Design review of a nanobody against a DUF2384 domain-containing protein

The starting design is a 119-residue nanobody that lays its binding loops and one framework face against the helices of a DUF2384 domain-containing protein from Pseudomonadota. All structures and outcomes here are computed predictions, and none has been tested by experiment.

Target sequence: MDLRWTAFAAICHEEFHRCAFPAELVAACGGHEDIAWATYFHLRGDALAWLSREVPALDGDTPESLLGADQADAVRHCLWSMPC

Starting nanobody: QLQLVESGGGLVQAGGSLRLSCTASGRVDVMGWFRQGPGKEREFVALIWWSKGSTYYADSVKGRFTISRDNAKNTLYLQMNSLKSEDTAVYYCAALRLDDNLKNADLYWGKGTRVTVSS

A model of the two together, with the target as the first chain:
Amino acid sequence: MDLRWTAFAAICHEEFHRCAFPAELVAACGGHEDIAWATYFHLRGDALAWLSREVPALDGDTPESLLGADQADAVRHCLWSMPC
Amino acid sequence: QLQLVESGGGLVQAGGSLRLSCTASGRVDVMGWFRQGPGKEREFVALIWWSKGSTYYADSVKGRFTISRDNAKNTLYLQMNSLKSEDTAVYYCAALRLDDNLKNADLYWGKGTRVTVSS
């Protein structure tokens, strides 16, 4: 990912203080803090559930499965493509 | 076309310090530093939002590196302290010019400046 993603992740980080489960979400994201921030930004209270959901934009994979398979950029691209 | 010119790279001993500079030829909205070490993918180092000055750092450099800017000179800086061998990389200046939103931002890269940290 490039400066556009990292600038977006920084914006998401500014909102992350509102998350009631920050350590749990970072852990569920495989320690990828930028992904945790972006996931909370888009999904809010549904963030943890989304990580376990089969997502059509990921060809039916779950975000957790892709993170476990060292395909974190696929998850970043999915989060990048979501409407704000 | 926006041009980015880096300088300040060189050879430095572990534990030492080095300051990188990057001068932009025109308006920028976000600037940052990336680096690519031998056999590694390019990775994010730090960024600064140009107008408000807010900064963001990769975990690997927090507390050791400081990103800053000089608006009058249109120049980005990276102060690198407590340097380690794993900081050896080509460092690239990057900039965003925002016309409407972040997803449509124009991304510009410098040619890079080499930093070598010897033990």
């Amino acid at each position: 990912m490039d400066l556009r993603w990292t600038a977006f992740a920084a914006i998401c980080h500014e909102e992350f203080h509102r998350c009631a489960f920050p350590a749990e979400l970072v852990a569920a994201c495989g320690g990828h803090e930028d992904i945790a921030w972006a996931t909370y930004f888009h999904l809010r209270g549904d963030a943890l559930a989304w990580l376990s959901r089969e997502v059509p934009a990921l060809d039916g994979d779950t975000p957790e499965s892709l993170l476990g398979a060292d395909q974190a950029d696929a998850v970043r691209h999915c989060l990048w493509s979501m409407p704000c | 076309q926006l041009q980015l010119v880096e300088s300040g790279g060189g050879l430095v001993q572990a534990g030492g310090s080095l300051r990188l500079s990057c001068t932009a030829s025109g308006r920028v909205d976000v600037m940052g530093w990336f680096r690519q070490g031998p056999g590694k993918e390019r990775e994010f180092v730090a960024l600064i939002w140009w107008s408000k000055g807010s900064t963001y750092y990769a975990d690997s450099v927090k507390g050791r590196f400081t990103i800053s800017r000089d608006n009058a000179k249109n120049t980005l800086y990276l102060q690198m302290n407590s340097l380690k061998s794993e900081d050896t990389a080509v460092y690239y200046c990057a900039a965003l010019r925002l016309d409407d939103n972040l997803k449509n931002a124009d991304l510009y890269w410098g040619k890079g400046t080499r930093v070598t940290v010897s033990s």

Residues are numbered sequentially along each chain, not by an antibody scheme. The binder's V30, F34, L47, L96 and L107 surround target L3. Binder W49 lies on target A7 and I11, binder Y56 lies on target A10, H13 and W37, and binder K52 forms a salt bridge with target E14. From the binder's third loop, CDR3, L102 and K103 reach target W80. Each mutant is made from the incumbent, the best design so far, and compared with it. All edits are to the binder.

With K52→W and A95→I in place, the binder is predicted to bind far worse. The first edit removes the CDR2 charge that pairs with target E14, and the second enlarges a CDR3 residue that only grazes target L3. No reliable pose emerges, so the new contacts are unknown.

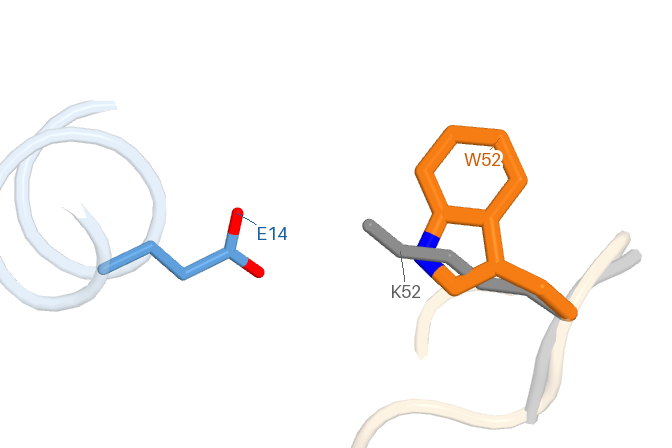
K52→W near target E14, overlaid on the earlier design's pose, with the old side chain gray, the new one orange and the target residue blue. Here and below, any dashes link polar atoms that lie close in one sampled model; the description keeps to bonds found in a majority of the models.

With K52→E and L107→Y, the modelled grip is far weaker, and the mutant has no dependable placement. Glutamate would face the like charge of target E14, while tyrosine would have to fit where leucine packs against target D2, L3 and R4. Either repulsion or crowding could be responsible.

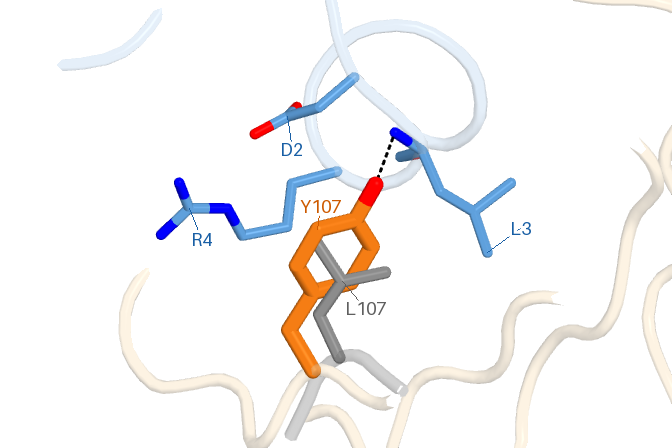
L107→Y with target D2, L3 and R4.

With V30→A and G32→W applied, expected binding is sharply reduced, and no trustworthy pose remains. In the incumbent, V30 of CDR1 rests on target L3 and G32 just brushes it. The pair probably trims a useful contact while forcing a large ring into the space that L3 needs.

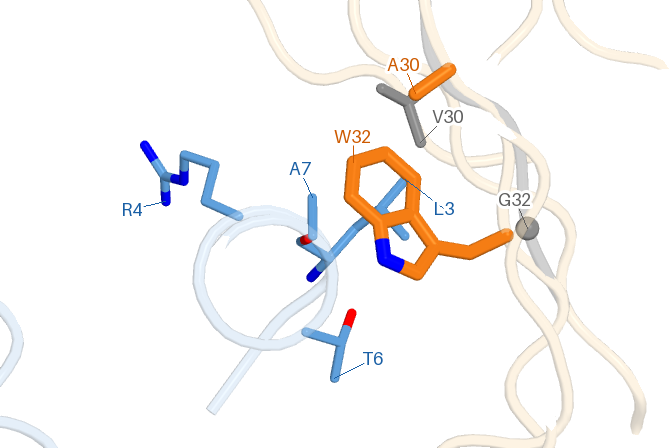
G32→W and V30→A overlaid on the earlier pose, with target L3, R4, T6 and A7.

The mutant carrying L47→D and L96→V is predicted to bind much worse and cannot be placed with confidence. Binder L47 covers target L3, T6 and A7, a largely nonpolar patch where burying a carboxylate should be costly. Valine also shortens the side chain that meets target L3 and R4.

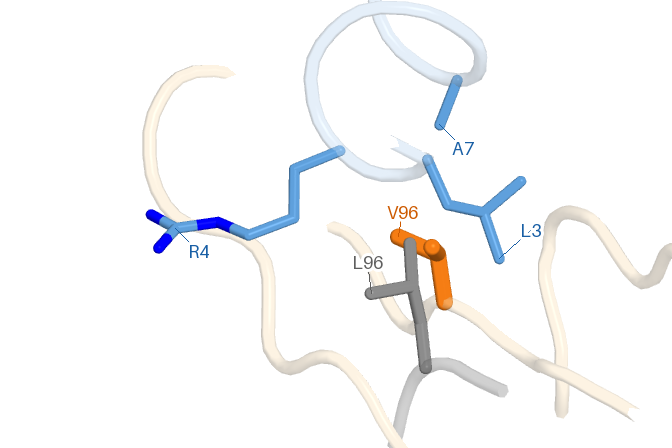
L96→V with target L3, R4 and A7.

With L102→H and A105→F, the computed grip is far poorer and the pose is uncertain. Histidine brings polarity to where leucine sits against target A7, F8 and W80. Phenylalanine adds considerable bulk where alanine skims target R4. Either could disturb how CDR3 lies on the target.

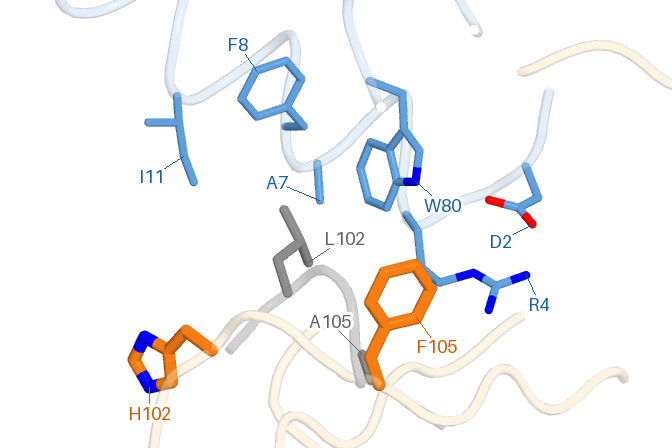
L102→H and A105→F overlaid on the earlier pose, with target R4, A7, F8 and W80 among the residues drawn.

With G32→M and A95→L applied, predicted binding drops steeply, with no credible pose. Both original residues are tiny and make only glancing contact with target L3. Their smallness may be what leaves room for that leucine, or what lets the nanobody pack properly beneath it.

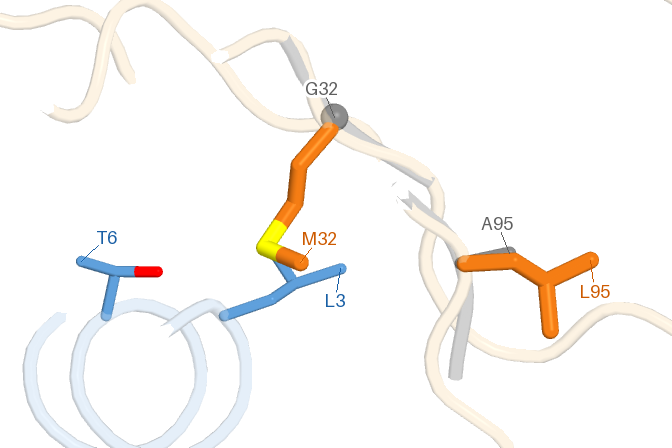
G32→M and A95→L overlaid on the earlier pose, with target L3 and T6.

With S54→T and A105→S in place, the binder is predicted to bind better. Where alanine hardly reaches target R4, serine hydrogen-bonds to it, and a backbone hydrogen bond forms as well. Position 54 in CDR2 goes from no steady contact to a light touch on target E14, while binder K52 loses its salt bridge. The bonds to R4 are the likeliest source of the gain, though neither edit is tested alone. Both carry forward in the new incumbent.

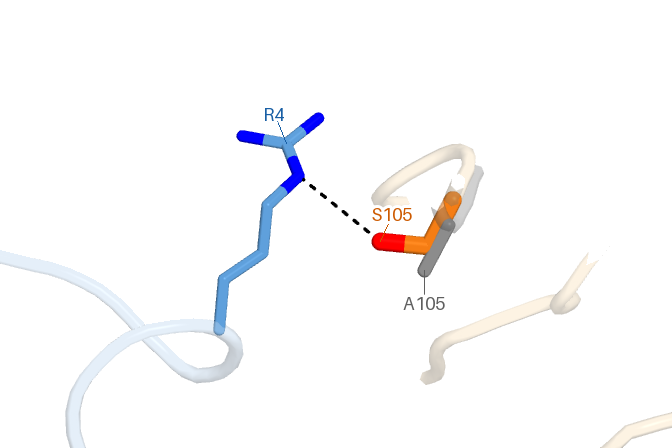
A105→S with target R4.

With W49→F and S105→Y, the modelled grip is weaker. Phenylalanine keeps the CDR2 contacts with target A7 and I11 and adds A10. Tyrosine, however, gives up the bonds to target R4 and finds no steady partner, and binder L102 comes away from target A7, F8 and W80. These losses suggest that the trouble lies in CDR3.

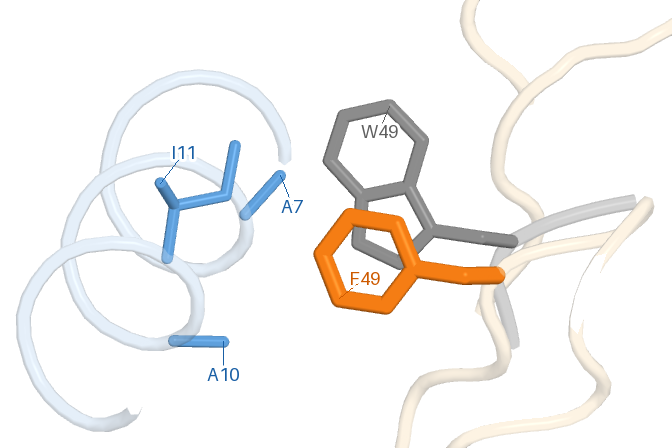
W49→F with target A7, A10 and I11.

With V30→I and L107→A applied, binding is expected to be reduced. Although larger than valine, isoleucine loses the packing on target L3 and merely grazes A7. Alanine keeps only a faint touch on target R4, where leucine covers D2, L3 and R4. Both edits thus thin the enclosure around L3.

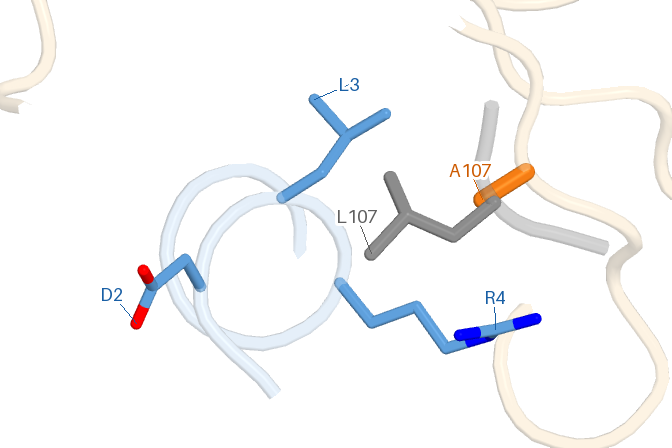
L107→A with target D2, L3 and R4.

The mutant with V30→I and K103→L is predicted to bind far worse, and its pose is unresolved. Binder K103 lies against target W80 and hydrogen-bonds to the backbone of W80 and M82, which a leucine side chain cannot do. Since V30→I also appears in the previous, milder loss, those bonds may well matter.

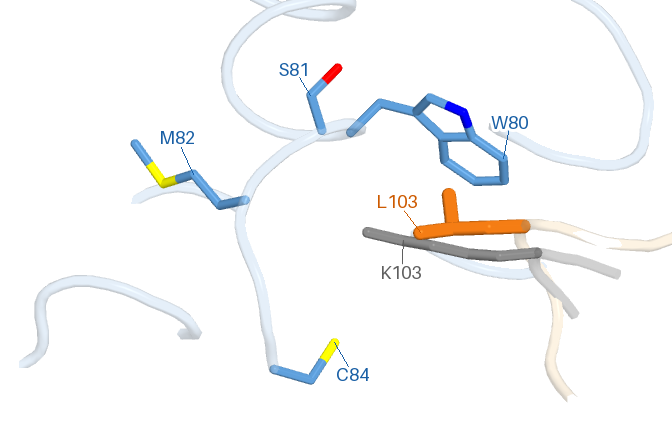
K103→L with target W80, S81, M82 and C84.

With S105→W and L107→T, the computed grip is much weaker, leaving no reliable complex to inspect. Tryptophan replaces the small hydrogen-bonding partner of target R4, and threonine offers less nonpolar surface to target D2, L3 and R4. Together they probably unseat this end of CDR3.

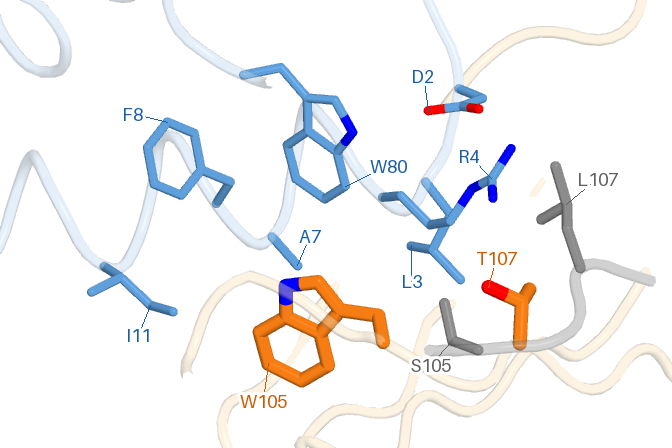
S105→W and L107→T with target residues including D2, L3, R4 and W80.

With M31→W and Y56→N applied, predicted binding is greatly reduced and no convincing pose forms. Binder M31 scarcely meets target L3, so a tryptophan there may act by disturbing the nanobody's own packing. Asparagine, just past CDR2, is probably too short and polar to replace the ring on target A10, H13 and W37.

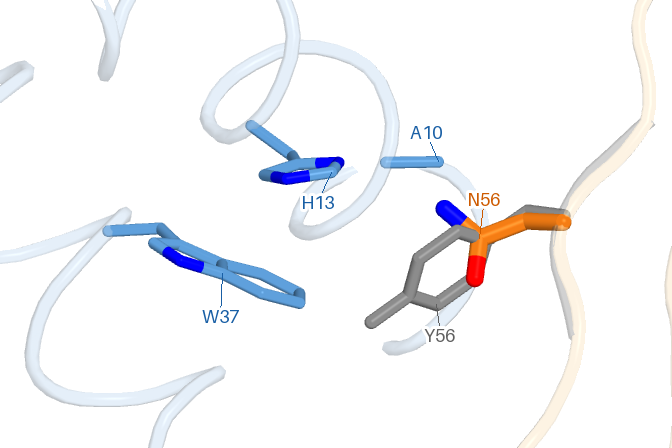
Y56→N overlaid on the earlier pose, with target A10, H13 and W37.

With G32→Y and S105→I in place, the binder is expected to bind far worse, again without a dependable pose. Isoleucine has no hydroxyl to offer target R4. Tyrosine, like tryptophan and methionine before it, probably crowds target L3 from position 32, although each of those edits comes with a second change.

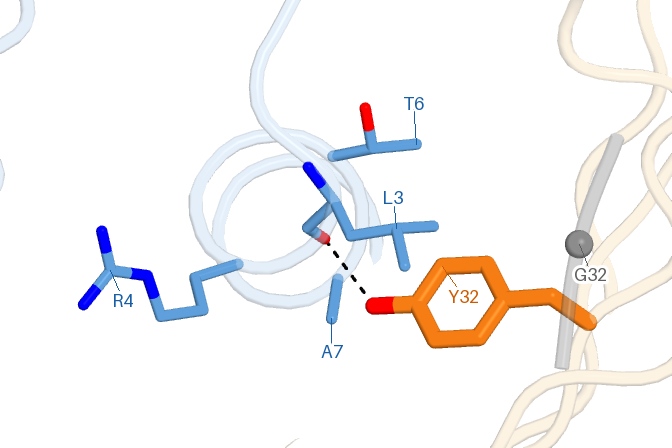
G32→Y with target L3, R4, T6 and A7.

With A94→V and L107→I, the modelled grip is far weaker and the placement is uncertain. In the incumbent, both A94, at the base of CDR3, and L107 pack against target L3. The edits are chemically mild, but each adds a branch next to the backbone, which suggests that this pocket depends on shape as well as hydrophobicity.

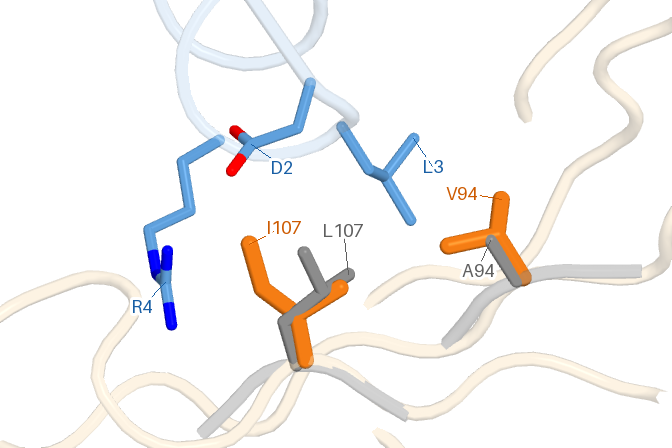
L107→I and A94→V overlaid on the earlier pose, with target D2, L3 and R4.

With W49→F and S51→E applied, predicted binding is enhanced. The smaller ring again adds target A10 to A7 and I11, and may lie more snugly along the helix. Position 51 has no steady target contact before or after, so the contacts do not explain any part it plays. The result also points to S105→Y as the likelier liability in the earlier W49→F mutant. Both W49→F and S51→E join the incumbent.

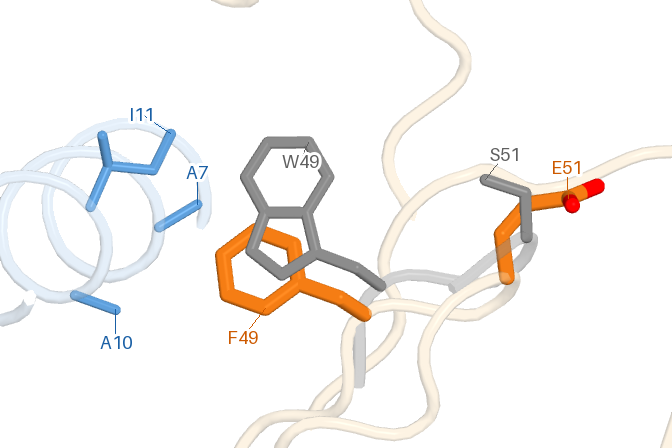
W49→F and S51→E with target A7, A10 and I11.

The mutant with Y56→S and A94→Y is predicted to bind much worse and yields no trustworthy pose. In the incumbent, binder Y56 rests on target A10 and H13 and hydrogen-bonds to the A10 backbone, a reach that serine is unlikely to match. Tyrosine at 94 probably overfills the pocket for target L3.

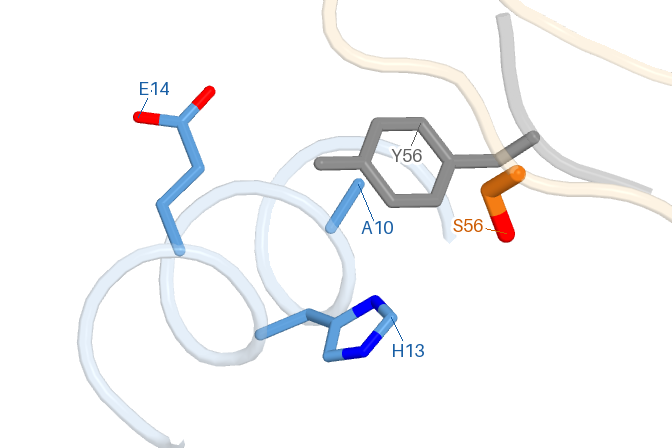
Y56→S with target A10, H13 and E14.

With K103→R and L107→D, the computed grip is far poorer. Arginine keeps the hydrogen bonds to the backbone of target W80 and M82, still lies on W80 and adds C84. Aspartate stays against target R4 but trades packing on target D2 for a close approach of like charges, making it the likelier cause. Elsewhere, binder V30 loses target L3, and binder L102 exchanges target A7 for I11.

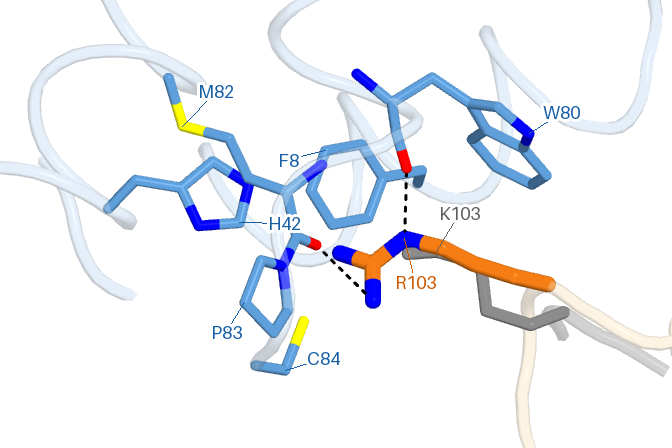
K103→R with target W80, M82 and C84 among the residues drawn.

With M31→V and Y56→L applied, binding is expected to improve. Valine, like methionine, only brushes target L3. Leucine gives up target H13 and the hydrogen bond to A10, but packs against A10 and W37, both good partners for a nonpolar side chain. Binder V30 also gains target A7, K52 regains its salt bridge with target E14, and T54 hydrogen-bonds to that same glutamate. The gain may reflect a resettling of the interface and cannot be assigned to either edit alone. Both carry forward.

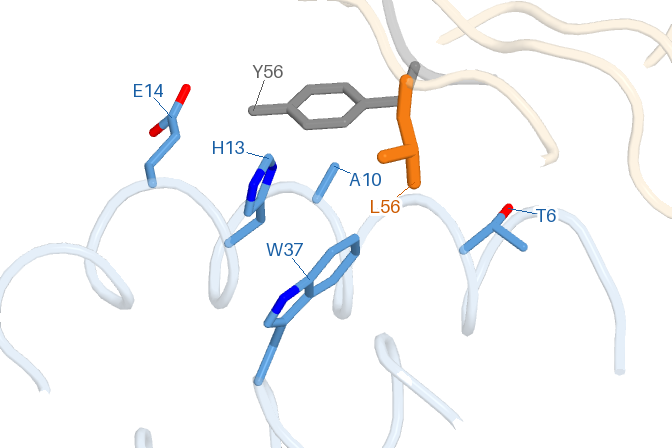
Y56→L with target T6, A10, H13, E14 and W37.

With A95→D and L96→N in place, the binder is predicted to bind far worse, with no reliable pose. Binder A95 borders target L3, and L96 packs against target L3 and R4. A carboxylate and an amide both favor water and are probably poor neighbors for that enclosed leucine. The incumbent stands.

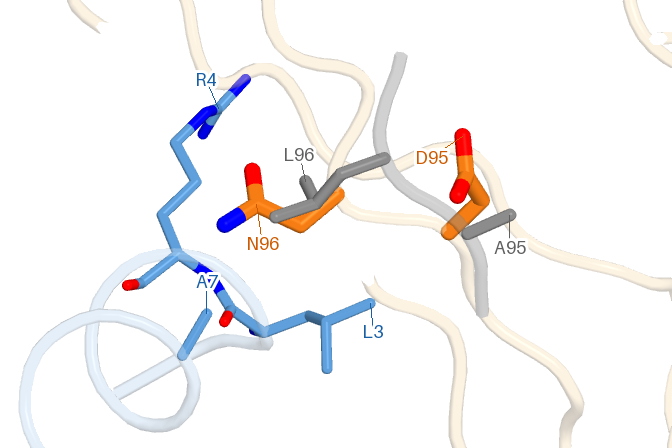
L96→N and A95→D overlaid on the earlier pose, with target L3, R4 and A7.

The best design overall carries M31→V, W49→F, S51→E, S54→T, Y56→L and A105→S. It is predicted to bind far better than the starting design, and its interface is modelled with confidence.

Final nanobody: QLQLVESGGGLVQAGGSLRLSCTASGRVDVVGWFRQGPGKEREFVALIFWEKGTTLYADSVKGRFTISRDNAKNTLYLQMNSLKSEDTAVYYCAALRLDDNLKNSDLYWGKGTRVTVSS

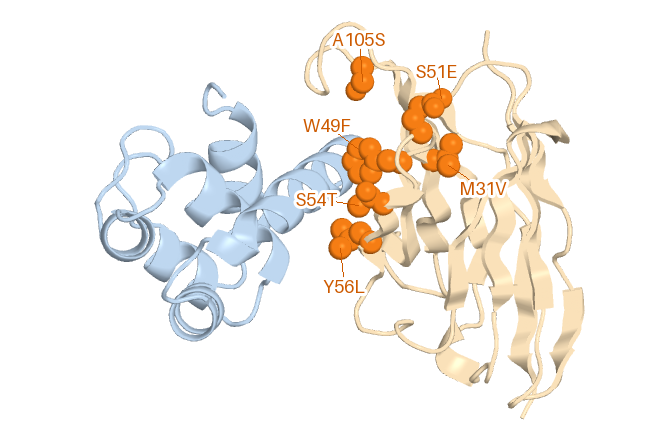
The whole final complex, with the target pale blue, the binder pale orange and the side chains that differ from the start as orange spheres.

The predictions favor a close-fitting nonpolar pocket for target L3, built from binder V30, F34, L47, A94, L96 and L107, with G32 and A95 left small and F44 alongside on target T6. Farther along the helix they favor moderately sized hydrophobic side chains, with binder F49 on target A7, A10 and I11, binder L56 on target A10 and W37, and binder L102 on target A7, F8 and W80. Favored polar residues have definite partners: a small hydroxyl at 105 for target R4, K52 and T54 for target E14, and a long, positively charged donor at 103 for the backbone of target W80 and M82. Binder D59 remains near the like charge of target E33, and no mutant tests it.

Because the edits come in pairs, the cautions for single positions are inferences. The predictions disfavor added bulk, new branching or polar groups around target L3, acidic side chains facing target D2 or E14, large residues at binder position 105, and short polar ones at binder position 56.